Side-chain replacements in a minibinder against a GP-PDE domain-containing protein

The target is a GP-PDE domain-containing protein from Candidatus Lokiarchaeota archaeon.

Target sequence: MKINNNILVIGHTGASSIAPENSLKSFQKAIELNVDFIEFDLRLSKDGEIVIVHDENTLDTTGHNGLVNEMTLRELKQLDNGGEKIPTLTELIKIAKGKIKLQPEIKVPGVTQDLVNILRKNVLIESSIVSCFEIVELLKIKEIEPTLSWGI

Starting binder: QFYQHLLEKNGMEIALMKPEPIDEEDPEVKKMIKIMEKISDLSKDALKDPEKKKEFKENVKKLNKLAKENDFIVFIKLKDAEIKKILKQ

Computed backbone of the complex, before any changes:
Amino acid sequence: MKINNNILVIGHTGASSIAPENSLKSFQKAIELNVDFIEFDLRLSKDGEIVIVHDENTLDTTGHNGLVNEMTLRELKQLDNGGEKIPTLTELIKIAKGKIKLQPEIKVPGVTQDLVNILRKNVLIESSIVSCFEIVELLKIKEIEPTLSWGI
Amino acid sequence: QFYQHLLEKNGMEIALMKPEPIDEEDPEVKKMIKIMEKISDLSKDALKDPEKKKEFKENVKKLNKLAKENDFIVFIKLKDAEIKKILKQ
């Protein structure tokens, strides 16, 4: 029986105090710590791939001054985040599916339909909560998949 | 759909959430917000100071009780792996 049953612990960008933020290693560590959700940030590469990175510029996490939306996935994968690579959403789901609940945070327009499709395909709709600071993106979720939980 | 009151302090984000709008003038909500502030402040030293660790856990339990009584869910988002262990005990 859980004593703290109304408190949910979220691994913000994984377990970034012990592994690089928004890395597969960080998410794996958060899963091992048995947090309730992992939270991660979604952006789009130049060639339309959903990648997991917080800032629009890669500088702070990789030391490379470049805009995420102006680099292809191949280019982003060349960057070093503390020994880790920038993951795709698909790579994250591969390690997280069936193991932990998800809180994707949408950082840019153009992600919502693909995100919903990927969550549906992997049977993750009921175990996910989507967040976004832009209400317009959350309204798109209500139209596309009304059973998906969301918040601002 | 959730409405939230967010506290962001000391590398910790604590959100009170419920499916209805939140009345921030409600004495129970104000009480929970004060506890959230105390949890955030205590998190700075909870790994180093056994007395602060005990107080941190007591306030987390108090917040959980109030959240249950008032139909809130509390999300605590943090990066620190060791604080996560304390919260999941």
């Amino acid at each position: 029986m859980k004593i703290n049953n109304n408190i949910l612990v979220i691994g913000h960008t994984g377990a970034s105090s012990i592994a690089p933020e928004n890395s597969l290693k960080s998410f794996q560590k958060a899963i091992e710590l048995n947090v309730d959700f992992i939270e991660f940030d979604l952006r789009l590469s130049k060639d339309g791939e959903i990648v997991i990175v917080h800032d629009e510029n890669t500088l702070d996490t990789t030391g490379h001054n470049g805009l995420v939306n102006e680099m292809t996935l191949r280019e982003l994968k060349q960057l070093d985040n503390g020994g880790e690579k920038i993951p795709t959403l698909t790579e994250l789901i591969k390690i997280a599916k069936g193991k932990i609940k998800l809180q994707p945070e949408i950082k840019v327009p153009g992600v919502t339909q693909d995100l919903v499709n990927i969550l549906r395909k992997n049977v993750l709709i009921e175990s996910s909560i989507v967040s976004c600071f832009e209400i317009v993106e959350l309204l798109k979720i209500k139209e596309i998949e009304p059973t998906l939980s969301w918040g601002i | 759909q959730f409405y939230q009151h967010l506290l962001e302090k000391n590398g910790m984000e604590i959100a009170l959430m419920k499916p209805e709008p939140i009345d921030e003038e409600d004495p129970e909500v104000k009480k929970m917000i004060k506890i959230m502030e105390k949890i955030s402040d205590l998190s700075k030293d909870a790994l180093k100071d056994p007395e602060k660790k005990k107080e941190f856990k007591e306030n987390v339990k108090k917040l959980n009780k109030l959240a249950k009584e008032n139909d809130f869910i509390v999300f605590i988002k943090l990066k620190d792996a060791e604080i996560k262990k304390i919260l999941k005990q």

All structures and binding effects here are computed, not measured.

The first variant is F75L, in binder strand 3, where the phenylalanine rests against target L8, I10, F37 and I129. Modeling suggests that the binder loses affinity, so the start remains the running best. No reliable bound structure emerges, but leucine is probably too small to cover this hydrophobic patch as the ring does.

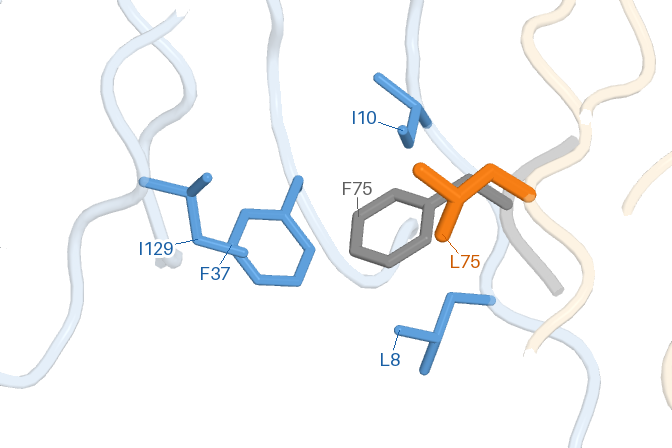
F75L beside target L8, I10, F37 and I129, with the old side chain gray, the new one orange and target residues blue. The close-ups each come from a single predicted structure, whose polar contacts are dashed; the text follows the consensus of the predictions, so the two can differ.

E13L replaces a strand 2 glutamate that grazes target H12. Relative to the running best, predicted binding is impaired. The binder's placement becomes uncertain, and so faint an original contact does little to explain the loss.

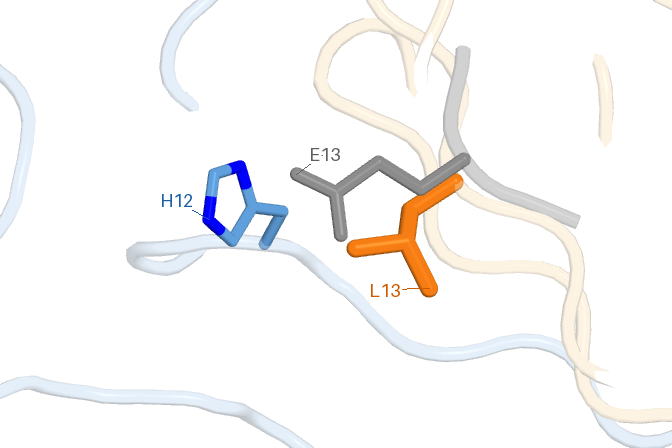
E13L near target H12.

V74M changes a strand 3 valine that pairs its backbone with target N6 and L8 and leans on I7. Carrying it, the binder is predicted to bind worse than the running best. There is no dependable complex to inspect, though valine's compact, strand-favoring shape may suit this spot better than a long, flexible chain.

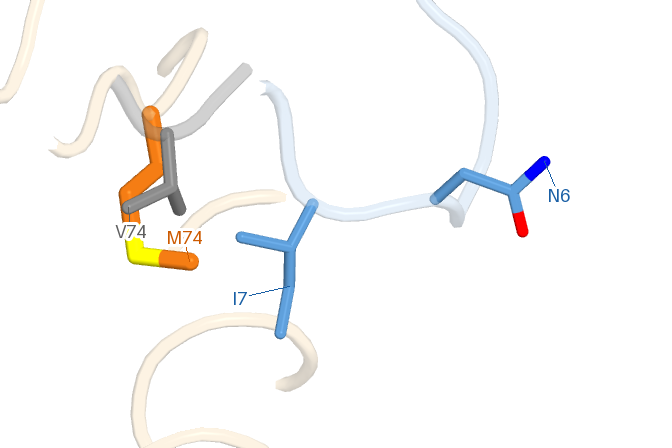
V74M beside target N6 and I7.

The next variant combines V74I, at the same valine, with A67G, at a helix 2 alanine that brushes target N6. As a result, predicted affinity decreases. The binding geometry is again unresolved. Isoleucine may crowd the strand pairing, or glycine may loosen the helix; the two effects cannot be separated.

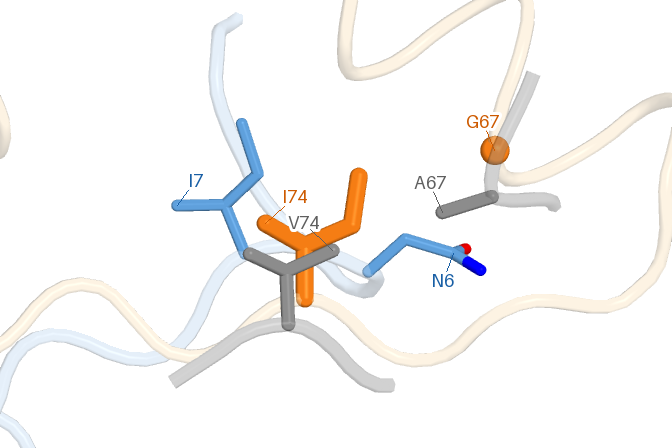
V74I and A67G with target N6 and I7.

V60T alters a helix 2 valine in marginal contact with target I7. Modeling suggests that the binder gains affinity, and this becomes the running best. T60 lightly touches target N4 as well as I7. Elsewhere, binder D80 meets target S17 and binder A81 meets target A15, while binder K88 loses its salt bridge to target D36. Threonine keeps valine's shape but adds a hydroxyl, which plausibly suits a partly polar edge.

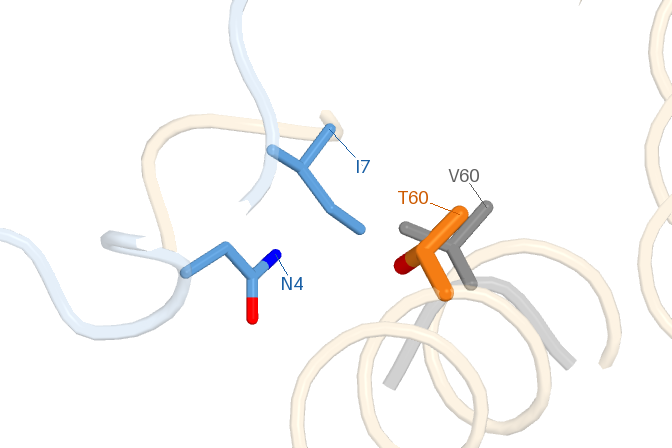
V60T near target N4 and I7.

L78I changes a strand 3 leucine that lies against target V9 and shares backbone hydrogen bonds with I10 and H12. Compared with the running best, the binder is severely impaired in predicted binding. It cannot be placed with confidence. Moving the side-chain branch next to the backbone may disturb the fit that those hydrogen bonds need.

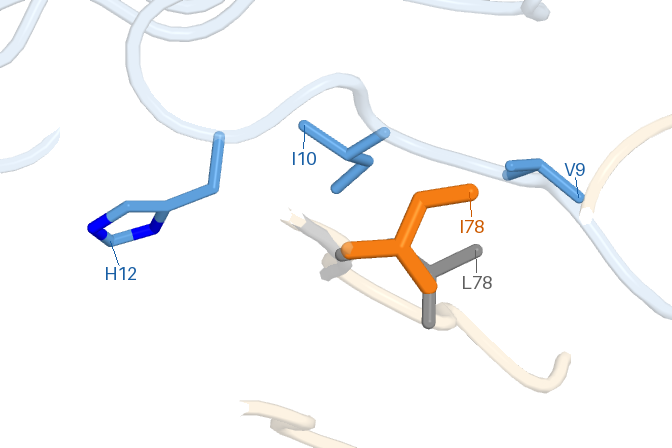
L78I with target V9, I10 and H12.

E13N and T60N come together, replacing the glutamate near target H12 and the new threonine near target N4 and I7. Carrying both, the binder is expected to bind far worse than the running best. No trustworthy complex results. Polarity without threonine's branched shape may be insufficient at position 60, but E13N could equally be responsible.

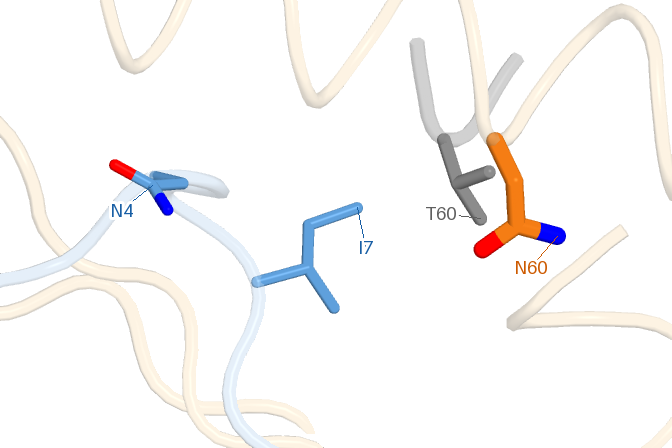
T60N near target N4 and I7.

I76A shortens a strand 3 residue that presses on target I7 and pairs its backbone with L8 and I10. As a result, computed affinity drops sharply. The bound arrangement is uncertain, but alanine offers less hydrophobic surface and favors strands less, so both packing and pairing probably suffer.

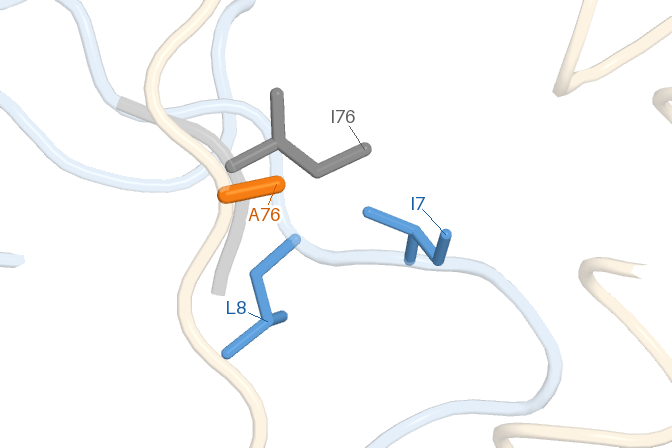
I76A beside target I7 and L8.

A46V in helix 1 and K57I in helix 2 replace residues with no lasting target contact. Modeling suggests a gain in affinity, and both join V60T in the running best. Neither new side chain engages the target steadily. Binder N64 gains a hydrogen bond to the target I7 backbone, binder A81 trades target A15 for S17 and I18, and binder L78 and K84 lose touch with target V9. These shifts do not clearly explain the gain; better packing within the binder is one possibility.

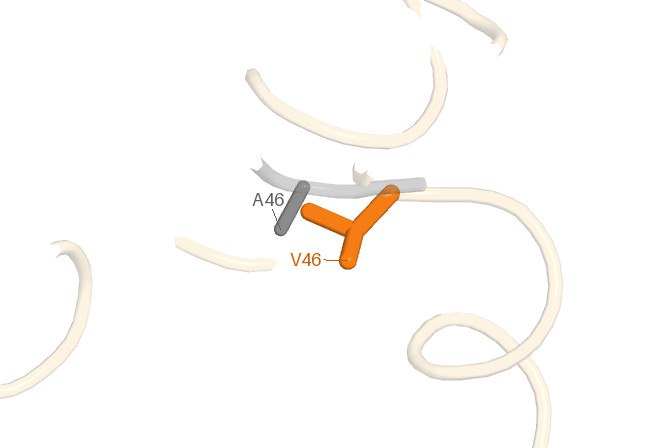
A46V, with no target residue close enough to show.

K79N replaces a loop lysine that lies against target H12, hydrogen-bonds to S17 through its backbone and forms a salt bridge with E21. Relative to the running best, modeled binding is greatly impaired. Asparagine keeps the bonds to target S17 and adds others to H12 and S16, but the salt bridge is gone. A short, neutral side chain apparently cannot make up for lysine's reach and charge.

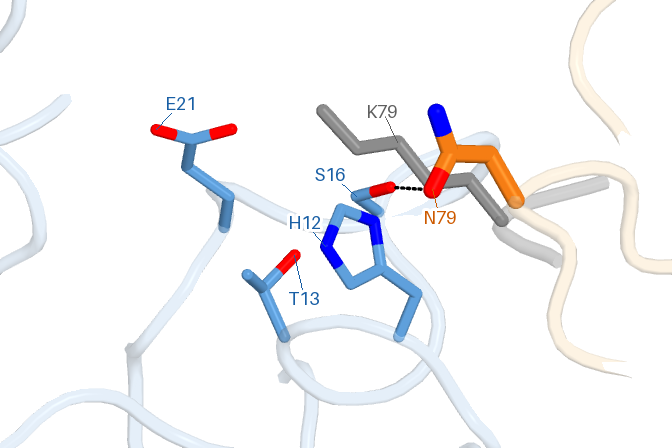
K79N among target H12, T13, S16 and E21.

K84M changes a helix 3 lysine that hydrogen-bonds to the target G14 backbone and touches V35. Carrying it, the binder is predicted to bind far better than the running best, and the replacement is kept. Methionine settles among target G11, A15, L33 and V35. Binder M17 and F75 also reach target I152, and binder K79 adds a backbone bond with target S16. The likely reason is that a flexible, uncharged chain fills this largely nonpolar pocket without the cost of burying a charge.

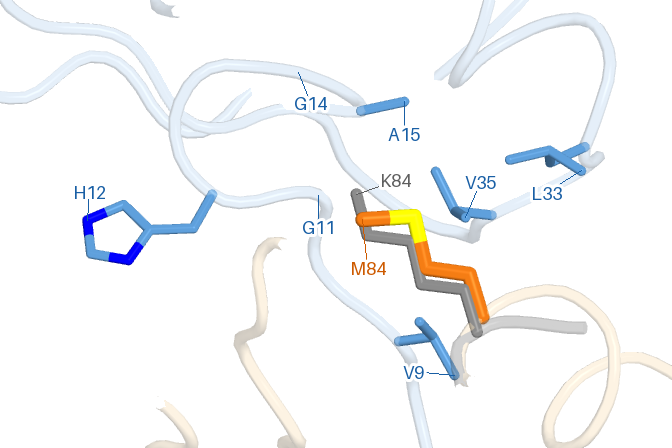
K84M among target V9, G11, H12, G14, A15, L33 and V35.

A15H, at a binder strand 2 position without steady target contact, is paired with D80N, at a loop aspartate that grazes target S17. With these replacements, predicted affinity holds, and neither is carried forward. The histidine reaches target I152, N80 still only skims target S17, and binder I73 loses contact with target N6. These changes may be minor or may offset each other.

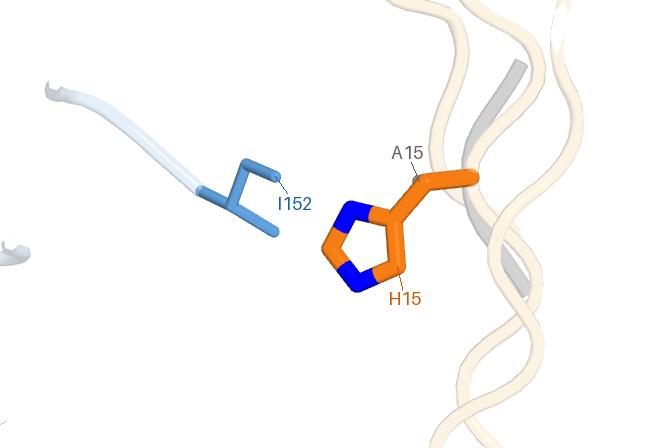
Binder A15H near target I152.

K85Q replaces a helix 3 lysine resting on target L33. Modeling suggests that the binder retains its affinity, and the running best stays as it is. Glutamine makes the same contact, which probably depends on the side chain's carbon stem more than on its charge.

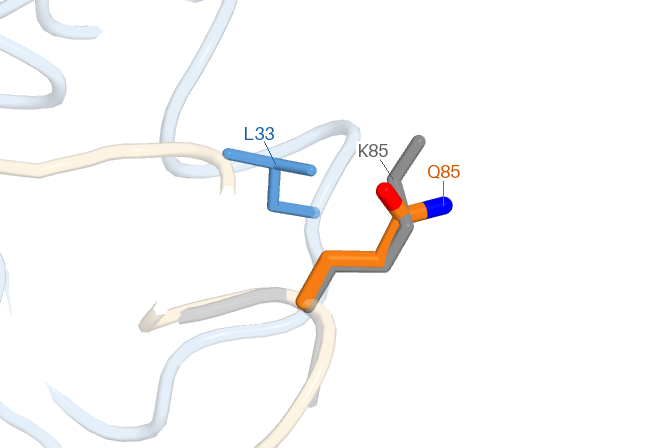
K85Q beside target L33.

D80E lengthens the loop aspartate that brushes target S17. Compared with the running best, predicted binding is essentially unchanged, so D80 stays. Glutamate hydrogen-bonds to S17, and the binder L87 backbone bonds to target N4, while binder I73 and F75 lose target N6 and I152, respectively. A new hydrogen bond may bring little when it merely replaces one with water.

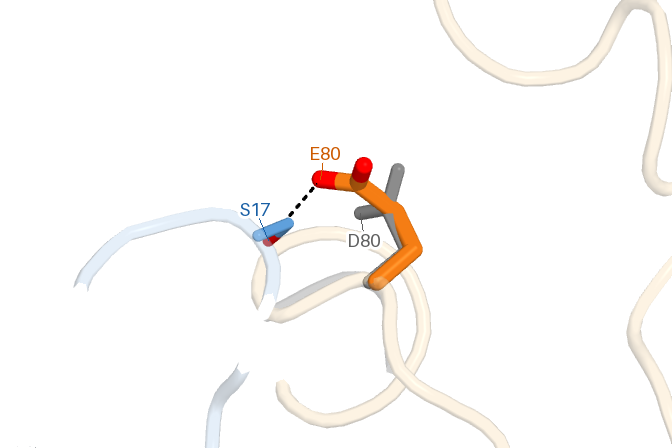
D80E next to target S17.

A67V and V74H revisit the helix 2 alanine near target N6 and the strand 3 valine paired with target N6 and L8. Carrying both, the binder is expected to bind worse than the running best. H74 keeps its contacts with target I7 and L8 but loses the backbone bond to N6, and V67 has no steady contact. Binder F72 also loses its bond to target N6, and binder N64 loses its contact with target N4 and its bond to I7. Added bulk may displace this target segment. That fits every variant with a larger residue at 74, although V67 may contribute.

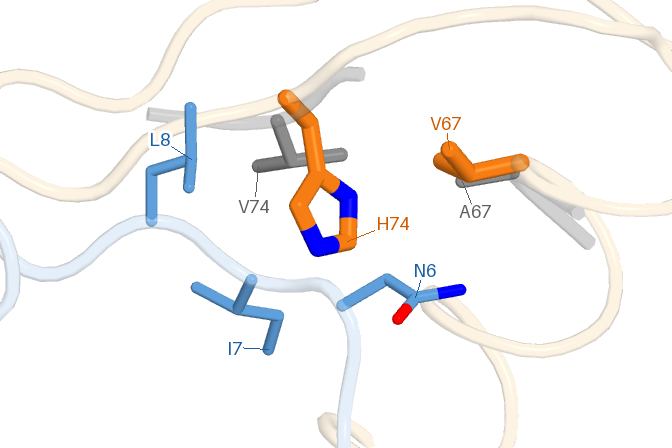
V74H and A67V with target N6, I7 and L8.

M84R replaces the methionine lying among target G11, A15, L33 and V35. As a result, predicted affinity decreases steeply. Arginine leaves target G11, A15 and L33, lying instead against V9, N34 and V35 and bonding to the N34 backbone. Binder K79 also stops packing against target S16, among other shifts. As with lysine, a charged tip seems poorly suited to the pocket.

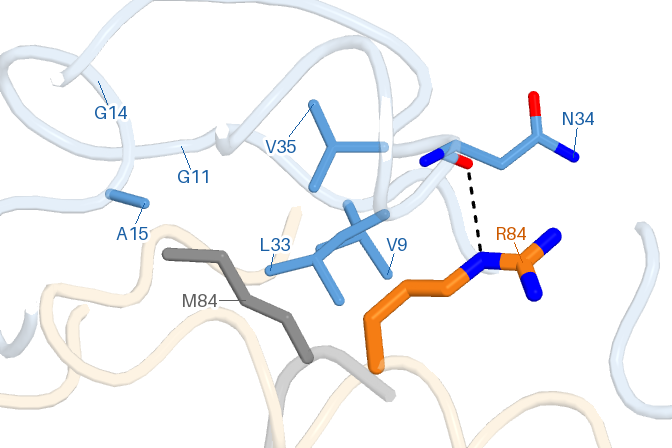
M84R among target V9, G11, G14, A15, L33, N34 and V35.

F75Y and L87V alter the strand 3 ring covering target L8, I10, F37, I129 and I152, and a helix 3 leucine touching target V9. Modeling suggests that affinity stays about the same, and neither is adopted. Tyrosine keeps the patch except I152, and valine still reaches V9. Binder M84 trades target L33 for V9, and binder K88 loses target N34. Set beside F75L, this suggests that the aromatic ring is what matters at 75.

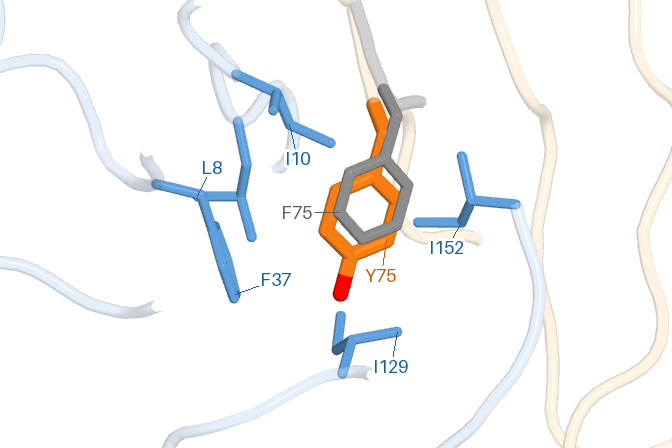
F75Y against target L8, I10, F37, I129 and I152.

The best design overall carries A46V, K57I, V60T and K84M. It has a confidently modeled interface and is predicted to bind far better than the start.

Final binder: QFYQHLLEKNGMEIALMKPEPIDEEDPEVKKMIKIMEKISDLSKDVLKDPEKKKEFIENTKKLNKLAKENDFIVFIKLKDAEIMKILKQ

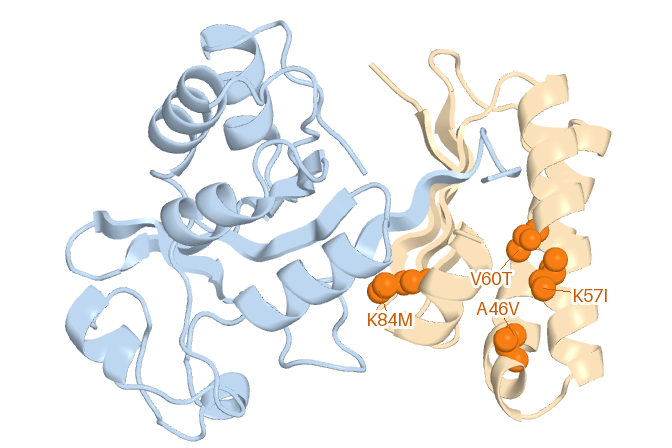
The whole final complex, with the target pale blue, the binder pale orange and the side chains that differ from the start as orange spheres.

The predictions favor a binder whose strand 3 pairs with the target backbone from N6 to H12, with compact valine at 74, an aromatic ring at 75, a substantial hydrophobic residue such as isoleucine at 76, and leucine at 78. Beyond the strand, they favor lysine at 79 to reach target E21 and methionine at 84 to fill the pocket by target L33 and V35. Threonine at 60 helps, as do V46 and I57 taken together, while binder positions 80, 85 and 87 tolerate the conservative replacements tried.

They argue against enlarging binder residue 74, shrinking 75 or 76, moving the branch at 78, removing the charge at 79 or placing one at 84. Both variants that replace binder E13 also fare worse, for no clear reason. New hydrogen bonds alone are a poor guide here, since they do not make up for a lost salt bridge or lost nonpolar packing in predicted binding.